# A nanobody against the NifU C-terminal domain

An arginine projects from one helix of this target, offering a positive charge beside a stretch of small and nonpolar residues. The target is a NIF system FeS cluster assembly NifU C-terminal domain-containing protein from Hyphomicrobiales, and the sequence may represent just one domain. The binder was a nanobody (VHH). All structures were modelled, and every verdict on binding is a prediction drawn from those models, with nothing measured.

Target sequence: MTTLQRIRLIENAVEDMRSYLRADGGDCELVDVDGDQVHVKLSGACIGCQPASVTISGMRQKLNEATGLALRVLPVS

Starting nanobody: QVQLQESGGGLVQPGGSLRLSCAASGSTISDYVLGWYRQDPGKGRELVALIDIYGEAHYAGSVKGRFTISRDNAKNTVYLEMSSLKPEDTAVYYCNAARIENFKIAESFWGQGTQVTVSS

Co-folded model of the target and the binder:
Amino acid sequence: MTTLQRIRLIENAVEDMRSYLRADGGDCELVDVDGDQVHVKLSGACIGCQPASVTISGMRQKLNEATGLALRVLPVS
Amino acid sequence: QVQLQESGGGLVQPGGSLRLSCAASGSTISDYVLGWYRQDPGKGRELVALIDIYGEAHYAGSVKGRFTISRDNAKNTVYLEMSSLKPEDTAVYYCNAARIENFKIAESFWGQGTQVTVSS
Repeated sequence: MTTLQRIRLIENAVEDMRSYLRADGGDCELVDVDGDQVHVKLSGACIGCQPASVTISGMRQKLNEATGLALRVLPVS
Repeated sequence: QVQLQESGGGLVQPGGSLRLSCAASGSTISDYVLGWYRQDPGKGRELVALIDIYGEAHYAGSVKGRFTISRDNAKNTVYLEMSSLKPEDTAVYYCNAARIENFKIAESFWGQGTQVTVSS
């Protein structure tokens, strides 16, 4: 897989997550991909009144299921 | 259904260490995000540490660098190693196992809690 193909795969997976987050008043934005580190900005209302790390963990699960990669999700301010 | 039992709490001096254990039964924990929460009387529970299904840990800022969460899926157990304990860490500590669907907690189980007291 080329670097460009890999980035596009990650971009598409992050875009697909946005509808789920928006349904609960949240949103996310891909900021950067640095190797296996996917930097995202979370915005909007508290999802299910749960800690942000729970949301991050769910995003990691979905991202790795969708891409077949072993990625980390890191929030940015 | 998952049943969780905490152990390892107690009285310890400031600067001391404790290791909390949370044994799960009823189901394997491998698909669960595991966490330790703590609660002062009259307040809600606050997240202390969380470890995802891949083994990545997240910590509250007040405990980062002092506490370590780990999981042993083969033993169906999650641990919290606490060091450099402060009086402010005094609380009841609860173990949590949560399955996440659509970025929300879909299923969640709690232990009964174990008291940690940091005092001279």

Numbering is sequential along each chain and follows no antibody scheme. In the starting model, the binder's CDR2 residues Asp52 and Glu56 formed salt bridges with that arginine, the target's Arg60. In CDR3, Phe103 lay in a largely nonpolar pocket formed by target Met17, Tyr20, Leu21, Gly58, Met59 and Lys62. Each round applied substitutions to the best design so far, called the incumbent.

## Round 1: H58R/I100L

Versus the starting design, H58R/I100L was predicted to bind better. In CDR2, Arg58 kept the histidine's contact with target Ser53 and added a hydrogen bond to the backbone of target Val73, plausibly through its longer reach. In CDR3, Leu100 stayed against target Val54 while exchanging Gly58 for Ser57. The binder's Leu50 also gained contact with target Ser53. Both substitutions were carried forward, their separate contributions unknown.

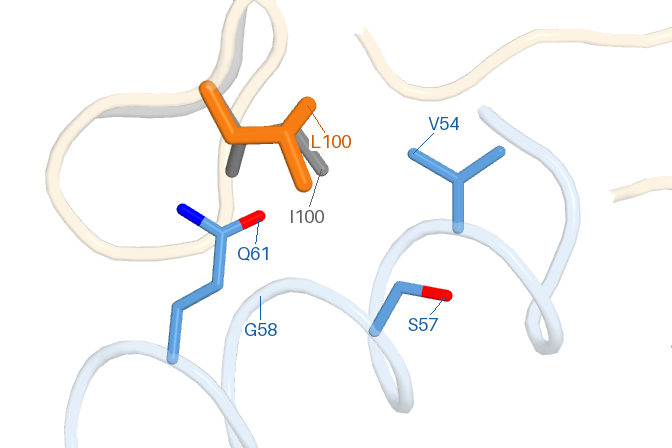
I100L beside target Val54, Ser57, Gly58 and Gln61, with the old side chain gray, the new one orange and target residues blue. These views use one predicted model apiece and draw its polar contacts as dashes; the discussion ignores those that don't recur across predictions.

## Round 2: F103L/I105T

With F103L/I105T, predicted affinity fell. Leu103 stayed in the pocket but lost target Leu21 and a backbone hydrogen bond to target Gln50. Nearby in CDR3, Ile105 had touched target Val54 and made its own backbone bond to Gln50, whereas Thr105 held no lasting contact. The pose shifted, and the pair was discarded.

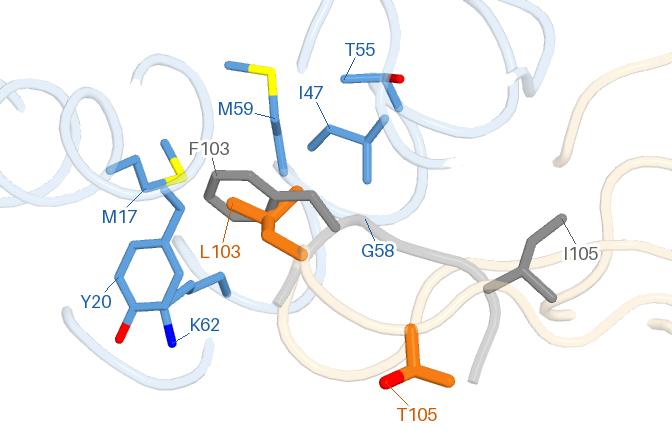
F103L/I105T with target Met17, Tyr20, Ile47, Gly58, Met59 and Lys62.

## Round 3: R58L/K104N

R58L/K104N came next, and expected affinity worsened sharply. No reliable complex emerged from the modelling. A leucine side chain cannot donate Arg58's hydrogen bond to target Val73, and neutral asparagine cannot reproduce the salt bridge from CDR3's Lys104 to target Asp24. Either loss could have mattered.

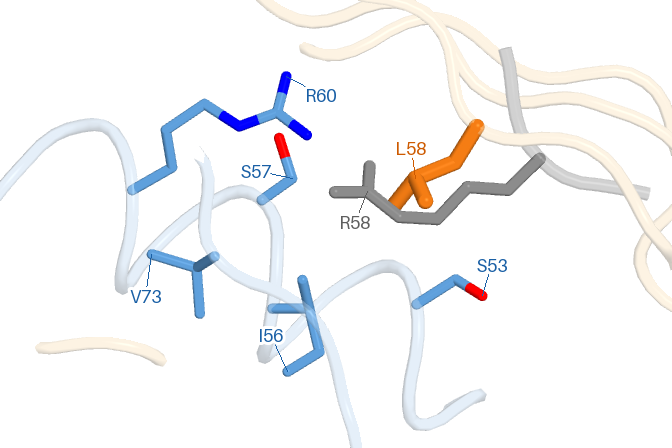
R58L with target Ser53, Ile56, Ser57, Arg60 and Val73.

## Round 4: V33W/L50W

Grafting V33W/L50W onto the incumbent loosened its predicted grip. In CDR1, Trp33 reached target Val54 and hydrogen-bonded to Ser57, which the valine had only grazed. In CDR2, Trp50 kept target Ser53 but lost Val54. Two bulky rings may have suited this flank of the helix poorly, despite the new bond.

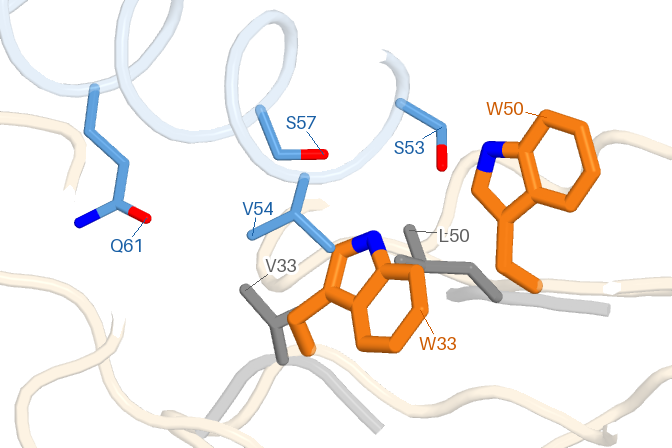
V33W/L50W with target Ser53, Val54, Ser57 and Gln61.

## Round 5: L50K/L100V

The L50K/L100V variant probably bound much less strongly, by prediction, and its placement was uncertain. Both original leucines had rested against target Val54. Lysine would bring a charge to that nonpolar side chain, while the shorter valine might cover it less fully.

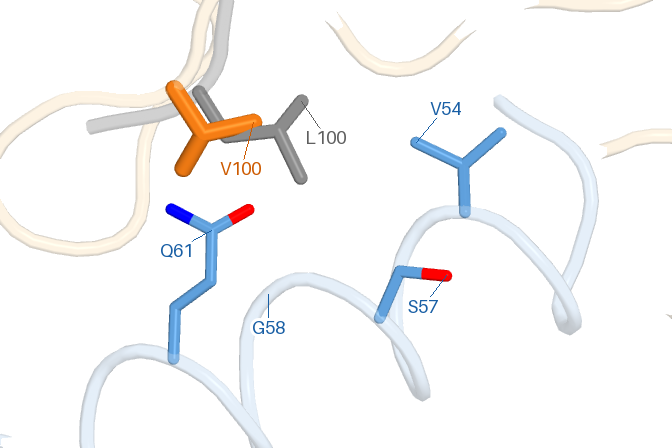
L100V laid onto the earlier design's pose, with target Val54, Ser57, Gly58 and Gln61.

## Round 6: I53T/E56D

Versus the incumbent, I53T/E56D was predicted to bind worse. Asp56 preserved the glutamate's salt bridges with target Arg60 and Arg72, but Thr53 merely brushed target Gln61, against which the isoleucine had rested. Reduced packing in CDR2 was the visible loss, although the shorter acid may also have contributed.

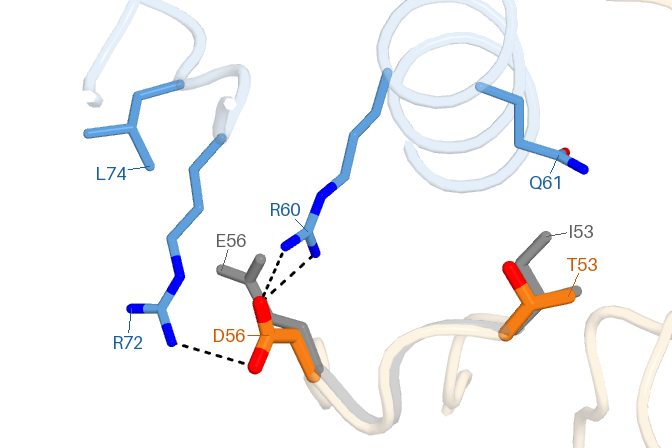
I53T/E56D with target Arg60, Gln61, Arg72 and Leu74.

## Round 7: Y54F/L100R

With Y54F/L100R, computed affinity fell steeply, and no dependable pose was found. CDR2's Tyr54 had lain against target Arg60 and Gln61, and phenylalanine retains that ring without its hydroxyl. Arginine at binder position 100 was the more drastic change, bringing a long, charged side chain toward target Val54.

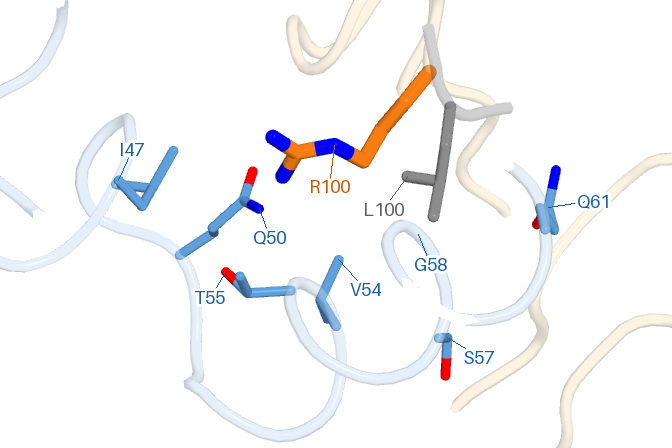
L100R laid onto the earlier design's pose, with nearby target residues including Val54, Ser57, Gly58 and Gln61.

## Round 8: L100D/N102S

For L100D/N102S, predicted affinity was greatly worsened, leaving no trustworthy complex. Burying a carboxylate against target Val54 would carry a high cost in lost hydration. In CDR3, Asn102 had touched target Tyr20 and hydrogen-bonded to Lys62, partners that serine might be too short to reach.

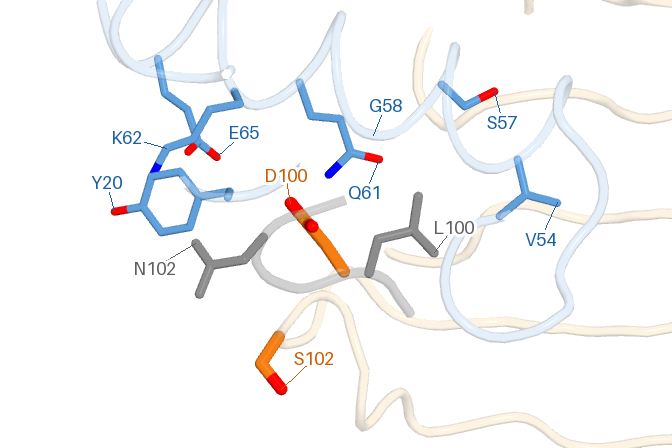
L100D/N102S laid onto the earlier design's pose, with target Tyr20, Val54, Ser57, Gly58, Lys62 and neighbours.

## Round 9: A57P/I105A

Grafting A57P/I105A onto the incumbent improved its modelled grip. Binder position 57 made no persistent contact as either residue, and Ala105 gave up target Val54 and only skimmed Gln50. The contacts therefore did not explain the gain. Proline may have steadied CDR2, or alanine eased the fit of CDR3. This variant became the incumbent.

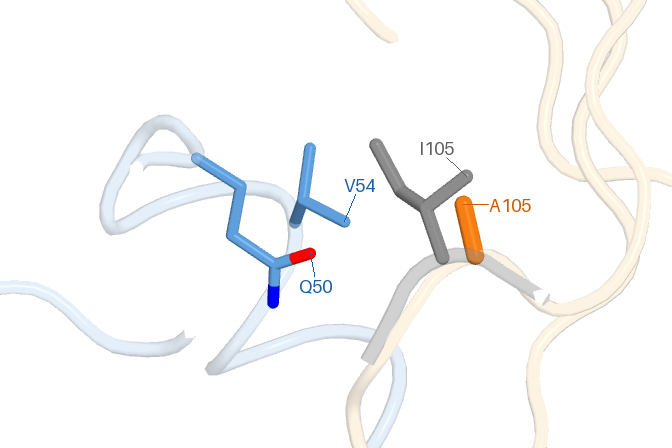
I105A with target Gln50 and Val54.

## Round 10: D52I/I53P

The D52I/I53P variant was expected to bind far less strongly and could not be placed with confidence. Isoleucine removed the charge that had paired binder Asp52 with target Arg60. Proline replaced the side chain touching target Gln61 and may also have distorted CDR2.

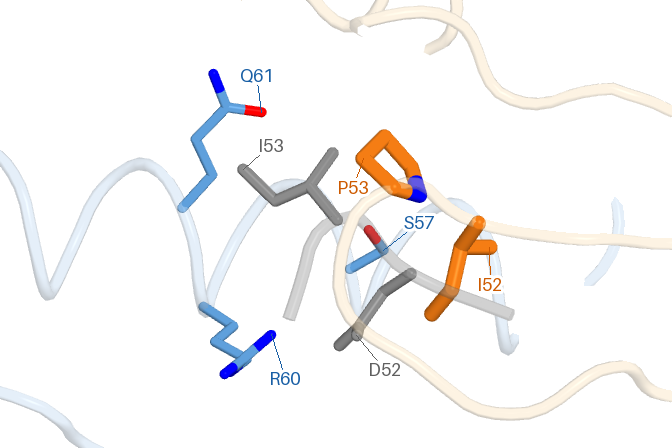
D52I/I53P with target Ser57, Arg60 and Gln61.

## Round 11: Y54W/F103K

Versus the incumbent, Y54W/F103K was predicted to bind far worse. The model settled on no credible arrangement. Lysine would put a positive charge among target Met17, Leu21 and Met59, and close to Lys62, where phenylalanine had been. Any effect of the larger ring at binder position 54 could not be separated out.

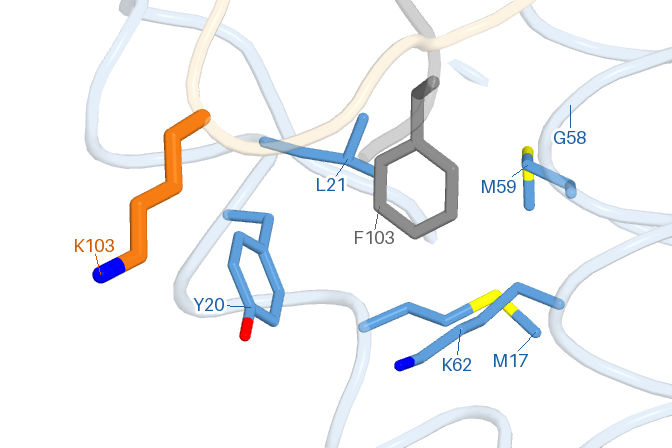
F103K laid onto the earlier design's pose, with target Met17, Tyr20, Leu21, Gly58, Met59 and Lys62.

## Round 12: D52Q/Y54D

With D52Q/Y54D, predicted affinity dropped heavily, and the binding geometry was unresolved. Glutamine neutralized one partner of target Arg60, while aspartate removed the ring that had covered Arg60 and Gln61. Moving the negative charge along CDR2 apparently did not compensate.

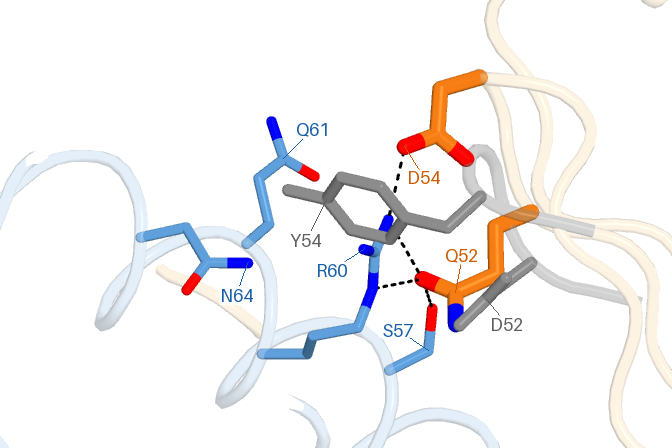
D52Q/Y54D with target Ser57, Arg60, Gln61 and Asn64.

## Round 13: D52S/N102L

D52S/N102L followed, with expected affinity much worsened and no convincing pose. Serine is small and polar but cannot form Asp52's salt bridge with target Arg60. Leucine might still touch target Tyr20, though it lacks Asn102's hydrogen-bonding amide.

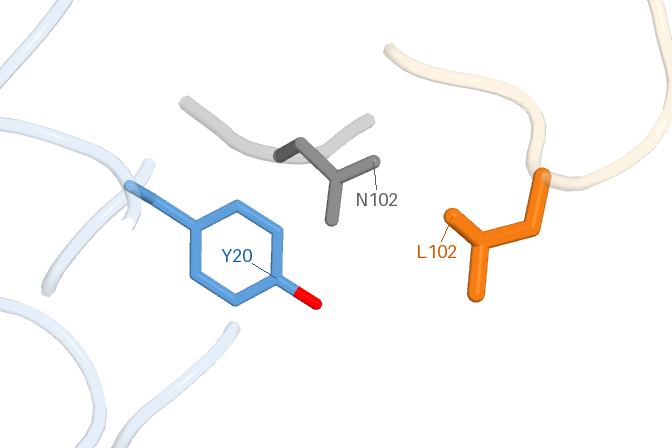
N102L laid onto the earlier design's pose, with target Tyr20.

## Round 14: R58G/F103S

Grafting on R58G/F103S greatly loosened the predicted grip, and no reliable model resulted. Glycine removed the side chain that had touched target Ser53 and Ile56 and bonded to Val73. Serine would leave the pocket around target Met17 and Met59 largely empty.

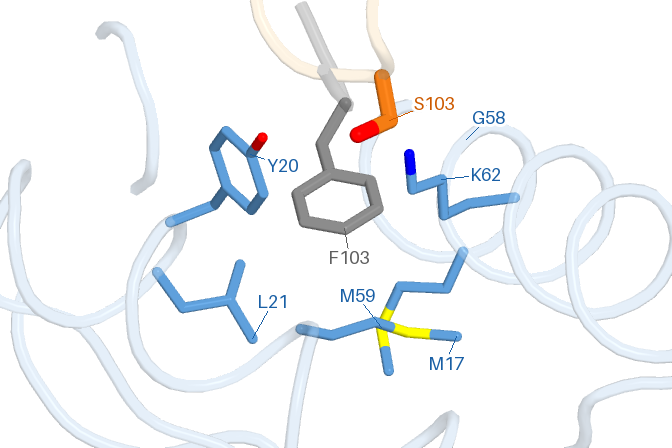
F103S laid onto the earlier design's pose, with target Met17, Tyr20, Leu21, Gly58, Met59 and Lys62.

## Round 15: Y32L/F103L

The Y32L/F103L variant probably bound more strongly, according to the model. Position 32 in CDR1 had no steady target contact before or after. Leu103 lost target Lys62 but kept the rest of the pocket, including Leu21, and the backbone bond to Gln50. The binder's Asn102 gained hydrogen bonds to target Tyr20 and Lys62, and Leu100 reached target Gln61.

F103L had also appeared in round 2, so its effect may depend on its surroundings, or that earlier loss may have come from I105T. Both new substitutions entered the incumbent.

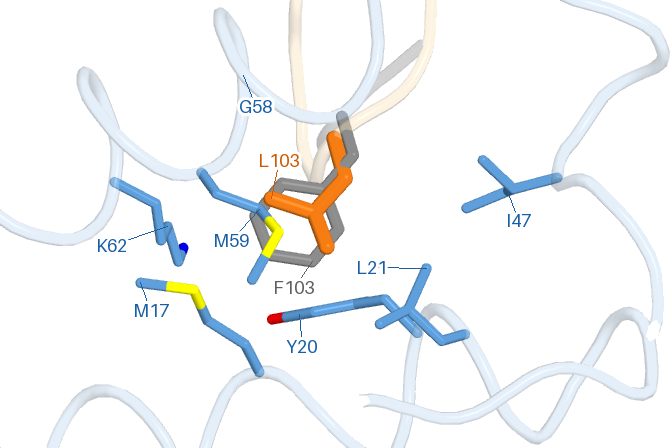
F103L with target Met17, Tyr20, Leu21, Ile47, Gly58, Met59 and Lys62.

## Round 16: L103N/A105I

Versus the incumbent, L103N/A105I was predicted to bind far worse. Asn103 hydrogen-bonded to the backbone of target Met59 but lost Met17, Tyr20 and Gly58, and binder Asn102 lost its bond to Tyr20. Ile105 regained target Val54, yet the contact between binder Lys104 and target Ile47 disappeared. A polar amide seemed a poor exchange for nonpolar filling, although the restored isoleucine may have shared the blame.

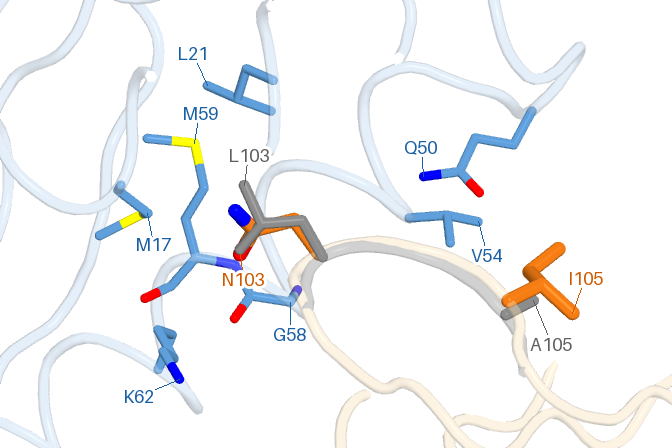
L103N/A105I with target Met17, Leu21, Gln50, Val54, Gly58, Met59 and Lys62.

## Round 17: D52G/I53K

With D52G/I53K, computed affinity fell markedly. Gly52 lost the salt bridge with target Arg60 and only grazed Ser57. Lys53 kept contact with target Gln61 but brought positive charge near Arg60. The damage appeared to spread, as binder Glu56 lost its bridge to target Arg72 and binder Arg58 its bond to target Val73.

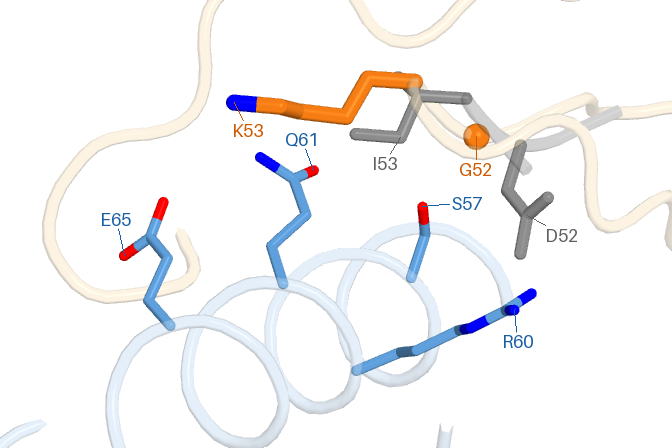
D52G/I53K with target Ser57, Arg60, Gln61 and Glu65.

## Round 18: Y54S/R58Q

For Y54S/R58Q, predicted affinity worsened greatly. Ser54 hydrogen-bonded to target Arg60 but surrendered the tyrosine's packing and its bond to target Asn64. Gln58 bonded to target Ser53 and Ser57 in place of Val73, and binder Glu56 lost its bridge to target Arg60. The new hydrogen bonds evidently did not repay these losses.

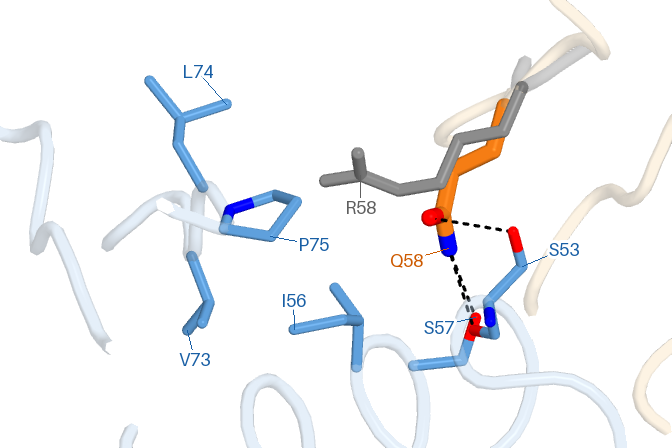
R58Q with target Ser53, Ile56, Ser57, Val73, Leu74 and Pro75.

## The resulting design and the site's preferences

The best design came from round 15 and carried Y32L/A57P/H58R/I100L/F103L/I105A. It had a confidently modelled interface and was predicted to bind far better than the start.

Final nanobody: QVQLQESGGGLVQPGGSLRLSCAASGSTISDLVLGWYRQDPGKGRELVALIDIYGEPRYAGSVKGRFTISRDNAKNTVYLEMSSLKPEDTAVYYCNAARLENLKAAESFWGQGTQVTVSS

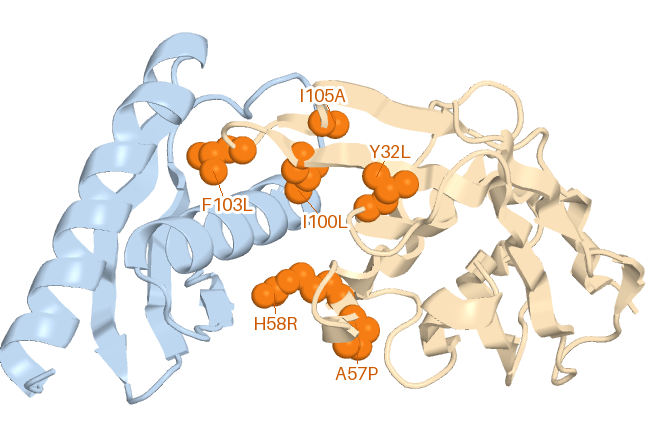
The final complex, with the target pale blue, the binder pale orange and side chains differing from the start as orange spheres.

Because substitutions came in pairs, preferences at single positions remain inferences. In CDR2, the predictions favored acids at 52 and 56 facing target Arg60 and Arg72, Ile53 and Tyr54 against target Gln61, and Arg58 reaching the backbone of target Val73. Around target Val54 they favored moderately sized nonpolar side chains, namely Leu50 and Leu100, while framework Tyr37 and Leu47 rested on target Pro51.

In CDR3, they favored leucine or phenylalanine at 103 for the pocket lined by target Met17, Tyr20, Leu21 and Met59. Beside it, Asn102 bonded to target Tyr20 and Lys62, Lys104 paired with target Asp24, and a small alanine at 105 sufficed for a backbone bond to target Gln50.

The predictions argued against removing the charge of binder Asp52, replacing binder Arg58 with shorter neutral residues, placing charges or paired tryptophans beside target Val54, and putting polar side chains in the pocket. They favored preserving nonpolar packing and salt bridges over trading them for extra hydrogen bonds.